Q: The target is aconitate hydratase from Kurthia zopfii, possibly one domain of it, and the binder is a 75-residue minibinder. All structures here are computed, and every effect on binding comes from a calculated judgement of the interface, not a measurement.
Target sequence: MIKPNLQSAVHNLIIYDLAIRTLNYNLPKIEELKTGSIYKAYTELLLIELRKDYKPLKQQLMLERISIVKWQQVDQFFSDVIVSTSGNDQSLRYAKKVLQYEVDSLVNYSPLS
Starting binder, the current lead: MSIREEIKRLLKAAEKILKKYGLEYDEAQNLALGENGDIYVFFKSGKSMEFSKDSDEKNKEIAEELIKLLKEFLQ

Here is the predicted structure of the unmutated complex.
């Protein structure tokens, strides 16, 4: 069980982790595009900004002995994330569509202004 | 209907369930299922709520409604 006061922090860590994983996964595919250099540079900038928020959040939760162990694909609708805690690993099951919406909102968030 | 509109409808429906049971709620951000029939509601404010099928009757009813809502959304 995740402590009530840490549940939202864990969710935020999960969204940042997924966003960073998604962008890293897509980066080599962007490089294969004829006009991919601008998209590559933008993606790298997004990764820098995401890591600025991710690293302190990860460190905070690690002090509470909480970390992401792995992502598991369950089926076409759900993904599981396994979170280590001081007692036992915990599983959180998310709807893929809603996770992708949150990641898209975070990535398409226009902090560039 | 776009995916964004479907997700907004899901999250607003979750808020309506919380309102139905007299709970203080914020703008919903996501739902997650736990291992033991638990369901989490995460809010944009950075707060959350947890409801369990293994808890009191009110919590169980809320958990069941939220889980049903999430499953219907995926169909």
Take a mutant with two changes in the binder: valine in place of Phe42, on strand 2, and methionine in place of Phe73, on helix 2. How does it fare?

A: Predicted affinity is far lower, so the starting design remains the current lead. There, Phe42 packs against the target's Ser8, His11 and Tyr94, and Phe73 against its Val98. The model finds no reliable placement for the mutant. Both changes give up an aromatic ring, which may matter, but the pair cannot be separated.

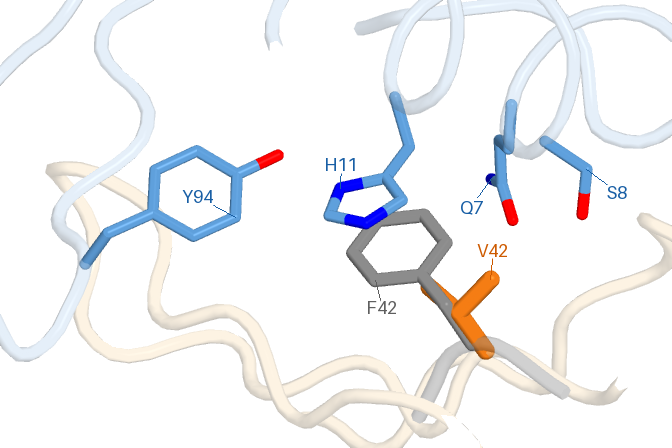
Close-up of valine (orange) in place of the binder's Phe42 (gray), laid onto the earlier design's pose, with the target's Gln7, Ser8, His11 and Tyr94 in blue. Each close-up shows one of several predicted models, with close polar atoms joined by dashes; the text follows the consensus of the predictions, so the two can differ.

Q: Next, two changes on strand 1: tyrosine in place of Leu33 and histidine in place of Glu35?

A: This mutant is much less likely to bind, by the model, and is not kept. In the current lead, Leu33 packs on the target's Arg93 and pairs with it backbone to backbone, while the side chain of Glu35 hydrogen-bonds to the backbone of Ser91. Neither new residue is placed with confidence. Swapping an acid for a ring could cost the Ser91 bond, though Tyr33 may be equally to blame.

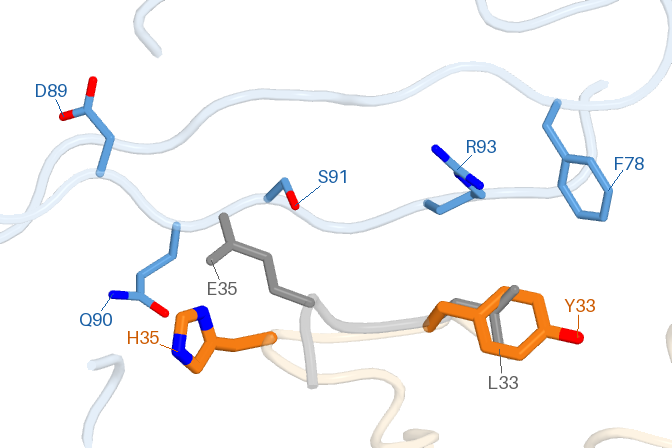
Close-up of tyrosine in place of the binder's Leu33 and histidine in place of Glu35, with the target's Phe78, Asp89, Gln90, Ser91 and Arg93.

Q: And histidine in place of Glu35 together with tryptophan in place of Ser48, on strand 3?

A: Again predicted affinity falls a long way, and the current lead stands. Ser48 hydrogen-bonds to the target's Gln7, and its backbone bonds to Ser8; Glu35 holds the backbone of Ser91. The mutant's pose is too uncertain to show what replaces these. Tryptophan is far larger than serine and may not fit so close to the target, but the histidine change is present too.

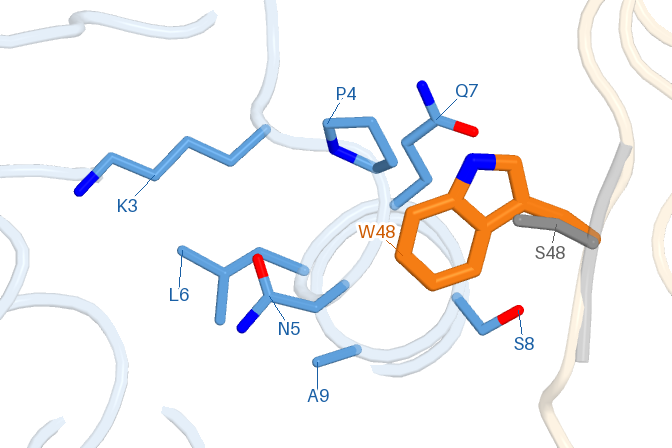
Close-up of tryptophan in place of the binder's Ser48, laid onto the earlier design's pose, with target residues including Pro4, Gln7, Ser8 and Ala9.

Q: What about a single change on strand 3, aspartate in place of Glu50?

A: By the model, binding becomes far less likely, and the change is dropped. Glu50 hydrogen-bonds to the target's Gln7, and the mutant has no dependable pose in which to look for that bond. Aspartate keeps the negative charge but is shorter, so lost reach is a plausible reason.

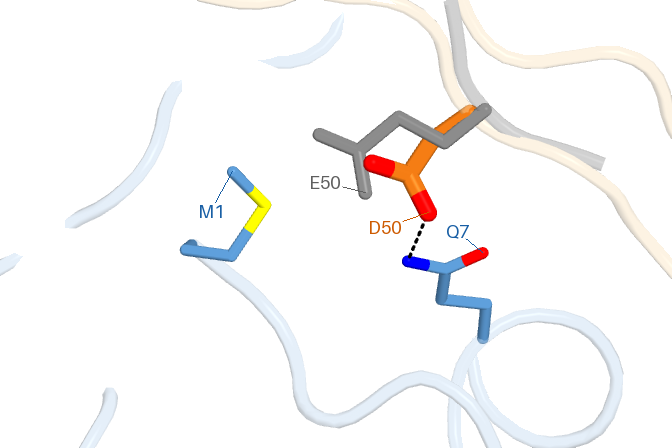
Close-up of aspartate in place of the binder's Glu50, with the target's Met1 and Gln7.

Q: Alanine in place of Phe42, with nothing else altered?

A: The predicted affinity is far lower, and Phe42 stays. Its ring packs on the target's Ser8, His11 and Tyr94; with alanine, the model cannot settle the interface. Here the loss belongs to position 42 alone, and the likely reason is that alanine is too small to fill the ring's place.

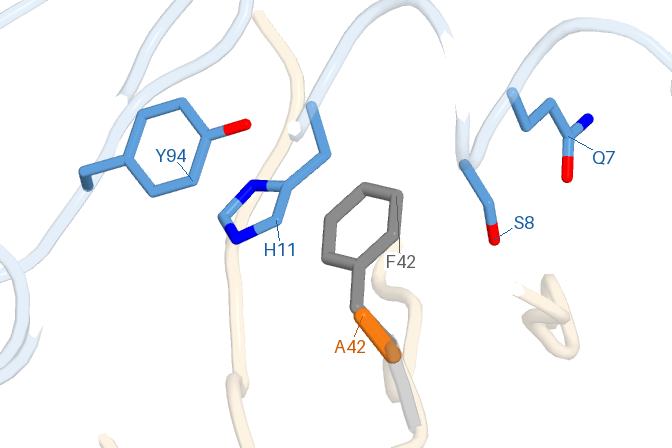
Close-up of alanine in place of the binder's Phe42, laid onto the earlier design's pose, with the target's Gln7, Ser8, His11 and Tyr94.

Q: Leucine in place of Ile7, on helix 1, plus lysine in place of Glu50?

A: This mutant, too, is predicted to bind far more weakly, so neither change is adopted. Ile7 packs on the target's Val98 and Tyr101, and Glu50 hydrogen-bonds to Gln7. No trustworthy pose shows the new contacts. The lysine reverses a charge while the leucine is a mild swap, which makes position 50 the likelier culprit, though this pair cannot prove it.

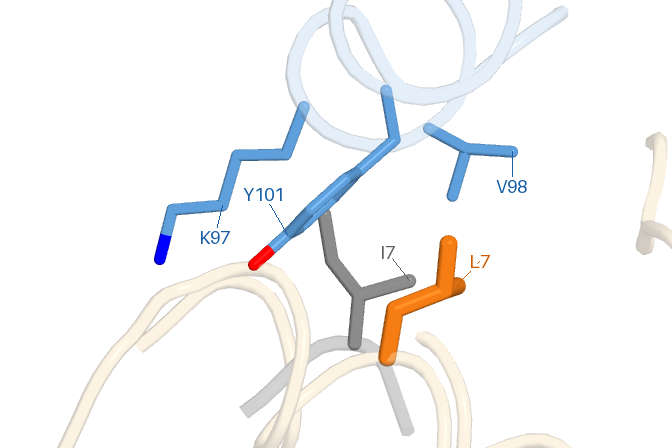
Close-up of leucine in place of the binder's Ile7, with the target's Lys97, Val98 and Tyr101.

Q: Glutamate in place of Leu74, near the end of helix 2?

A: Predicted affinity is far higher, and this mutant becomes the current lead. Leu74 packs on the target's Phe77, Phe78 and Ala95, and Glu74 packs on the same three. The only listed gain is the neighbouring Phe73 now packing on Ala95. The contacts do not explain so large an effect.

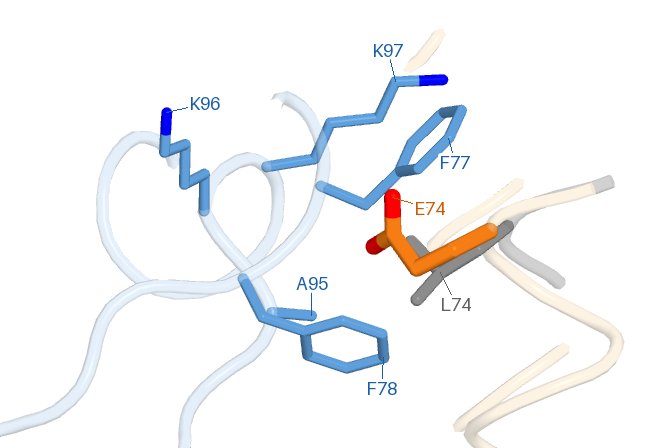
Close-up of glutamate in place of the binder's Leu74, with the target's Phe77, Phe78, Ala95, Lys96 and Lys97.

Q: With Glu74 in place, alanine for both Leu69 and Leu70 on helix 2?

A: The model rates this mutant much less likely to bind, and both leucines stay. Leu70 packs on the target's Phe78, whereas Leu69 has no lasting contact with the target. The mutant's pose is unreliable. Alanine offers less greasy surface to Phe78, a possible reason, but the two changes were not tested apart.

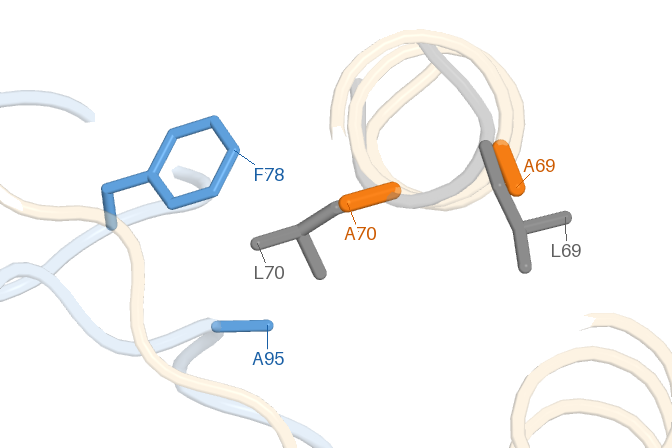
Close-up of alanine in place of the binder's Leu69 and Leu70, laid onto the earlier design's pose, with the target's Phe78 and Ala95.

Q: Leucine in place of Ile7, now with serine in place of Asn30 on strand 1?

A: Predicted affinity is far lower; the current lead is unchanged. Leu7 keeps the packing on the target's Val98 and Tyr101. Ser30 keeps the hydrogen bond to Glu102 but loses Asn30's packing on His11, Tyr94, Val98 and Glu102. Elsewhere, Phe42 no longer packs on Tyr94, nor Phe73 on Val98. Serine's smaller size probably contributes, with the leucine's share unresolved.

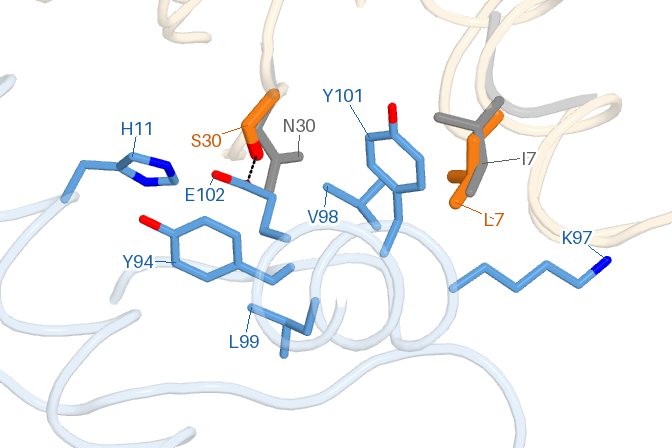
Close-up of serine in place of the binder's Asn30 and leucine in place of Ile7, with target residues including His11, Tyr94, Val98, Tyr101 and Glu102.

Q: Lysine in place of Ala32, on strand 1, and leucine in place of Tyr40, on strand 2?

A: Binding is far less likely in the model's view, and neither change is carried forward. Ala32 packs on the target's Tyr94, and Tyr40 on Gln7 and Leu92. The mutant has no clear pose. Lysine brings length and charge where a small, nonpolar residue sat, which may hurt; how much the loss of Tyr40's ring adds is unknown.

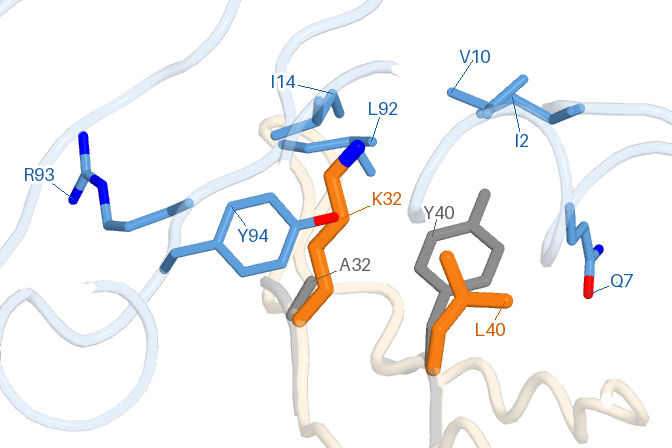
Close-up of lysine in place of the binder's Ala32 and leucine in place of Tyr40, laid onto the earlier design's pose, with target residues including Gln7, Leu92, Arg93 and Tyr94.

Q: Tyrosine in place of Leu31, also on strand 1?

A: The drop in predicted affinity is large, and Leu31 is retained. Yet this leucine has only marginal contact with the target's Arg93 and Tyr94, and the mutant's pose is not confident. The contacts leave the result unexplained.

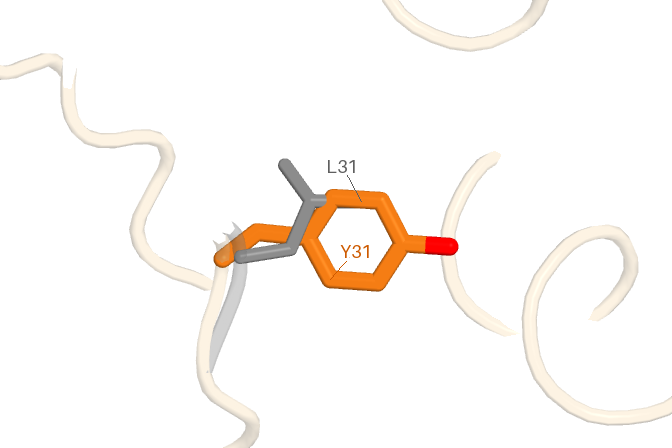
Close-up of tyrosine in place of the binder's Leu31, where no target residue is close enough to be drawn.

Q: Alanine in place of Asn30 along with isoleucine in place of Phe42?

A: This mutant is predicted to bind much less well, and the current lead holds. Asn30 hydrogen-bonds to the target's Glu102 and packs on His11, Tyr94 and Val98; Phe42 packs on Gln7, Ser8, His11 and Tyr94. What becomes of these contacts is unclear without a firm pose. Alanine's side chain cannot hydrogen-bond and isoleucine has no ring, so either change could do harm.

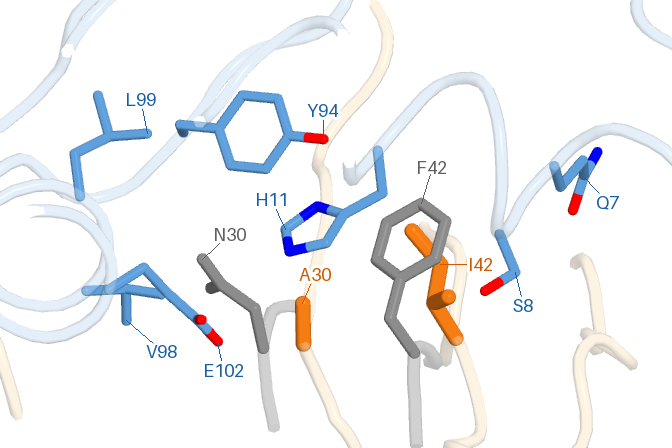
Close-up of alanine in place of the binder's Asn30 and isoleucine in place of Phe42, with target residues including Gln7, Ser8, His11, Tyr94 and Glu102.

Q: Leucine in place of Ile3, on helix 1, and isoleucine in place of Leu33?

A: Predicted affinity is higher, a plain gain, and both changes enter the current lead. Ile3 had no lasting contact in the previous lead; Leu3 packs on the target's Lys97 and Tyr101. Ile33 keeps the backbone pairing with Arg93 but not the side-chain packing, and Phe73 lets go of Ala95. The new contacts of Leu3 may help, though the pair shares the credit.

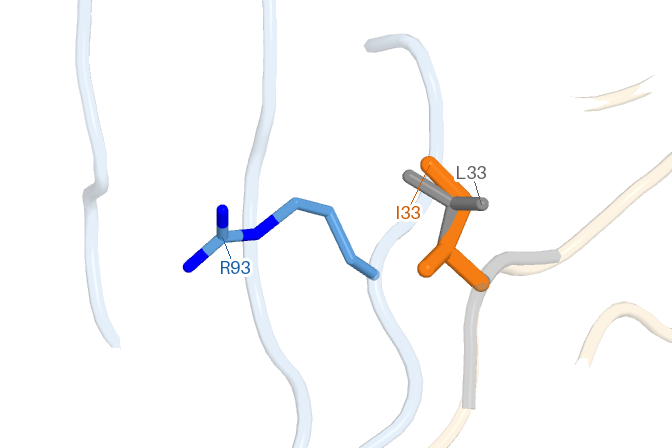
Close-up of isoleucine in place of the binder's Leu33, with the target's Arg93.

Q: Serine in place of Phe42 and histidine in place of Glu50?

A: The mutant is far less likely to bind, according to the model, and is set aside. Phe42 packs on the target's Gln7, His11 and Tyr94, while Glu50 packs on Met1 and hydrogen-bonds to Gln7. The replacements have no well-defined pose. Serine is small and polar where a large ring sat, a probable cause, but the histidine may also contribute.

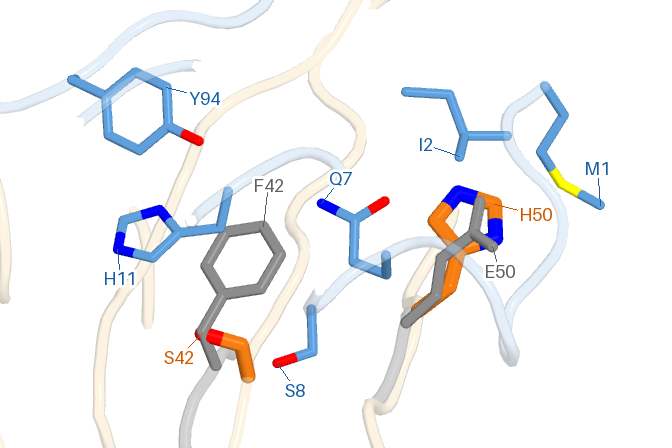
Close-up of serine in place of the binder's Phe42 and histidine in place of Glu50, with the target's Met1, Ile2, Gln7, Ser8, His11 and Tyr94.

Q: Lysine in place of Gln29, on strand 1, with alanine in place of Glu74?

A: Predicted affinity is higher again, by a clear margin, and this mutant becomes the current lead. Gln29 hydrogen-bonds to the target's Glu102; Lys29 still packs there but hydrogen-bonds to Asn12 instead. Ala74 keeps the packing on Phe77 and Phe78. Lysine's positive charge beside the acidic Glu102 may help, but the two changes were made together.

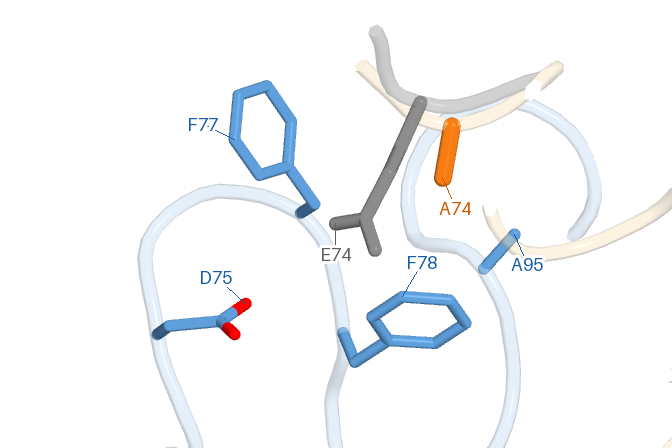
Close-up of alanine in place of the binder's Glu74, with the target's Asp75, Phe77, Phe78 and Ala95.

Q: Leucine in place of Phe42, alone?

A: Predicted affinity is far lower, and phenylalanine stays. Leu42 packs only on the target's His11, losing Gln7, Ser8 and Tyr94. Nearby, Lys29 loses its bond to Asn12, Asn30 its packing on Glu102, and Ala32 its packing on Leu92. Ser48 gains packing on Gln7, and Phe73 a backbone bond to Lys97, without making up the difference. Leucine is greasy but smaller and not aromatic, the likely reason.

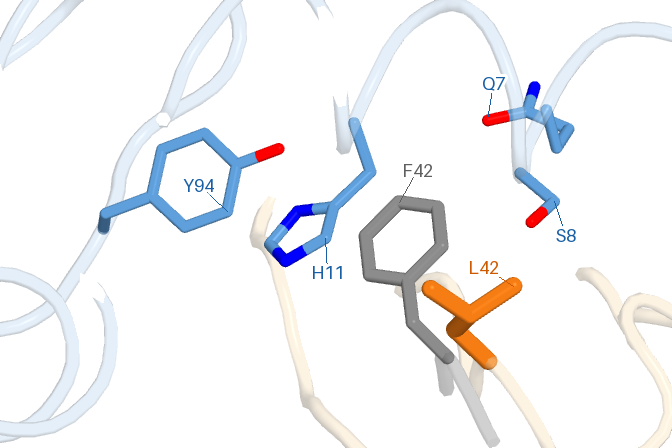
Close-up of leucine in place of the binder's Phe42, with the target's Gln7, Ser8, His11 and Tyr94.

Q: Which design is best overall?

A: The one carrying Leu3, Lys29, Ile33 and Ala74. Its predicted affinity is far higher than the starting design's.
Best design: MSLREEIKRLLKAAEKILKKYGLEYDEAKNLAIGENGDIYVFFKSGKSMEFSKDSDEKNKEIAEELIKLLKEFAQ

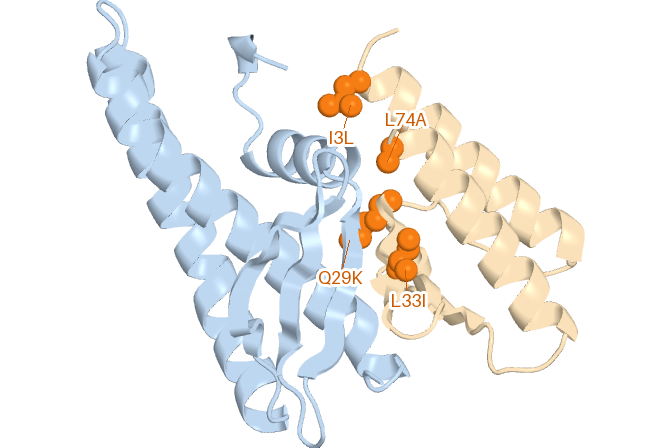
The whole final complex, with the target pale blue, the binder pale orange, and the side chains that differ from the start as orange spheres.

Q: What does this target want from a binder?

A: The predictions favor a large aromatic side chain at position 42, against the target's Gln7, Ser8, His11 and Tyr94. Alanine and leucine each fail there alone, and valine, isoleucine and serine fail in company. They also favor glutamate at 50, facing Gln7: even aspartate alone is much worse.

Other lessons are less certain, because changes came in pairs. Asn30, which bonds to Glu102 and packs on its neighbours, is best kept, as are Glu35 for the backbone of Ser91, Ser48 beside Gln7 and Ser8, small Ala32 by Tyr94, Tyr40 by Leu92, and Leu70 on Phe78. At 33, isoleucine appears in a gain and tyrosine in a loss, so a greasy, non-aromatic residue looks safer beside Arg93. Leucine at 3 and lysine at 29 each arrive with a gain.

At 74, against Phe77 and Phe78, leucine is best avoided: glutamate alone is far better, and alanine does well alongside Lys29. Leu31 is also better left alone, though its contacts do not say why.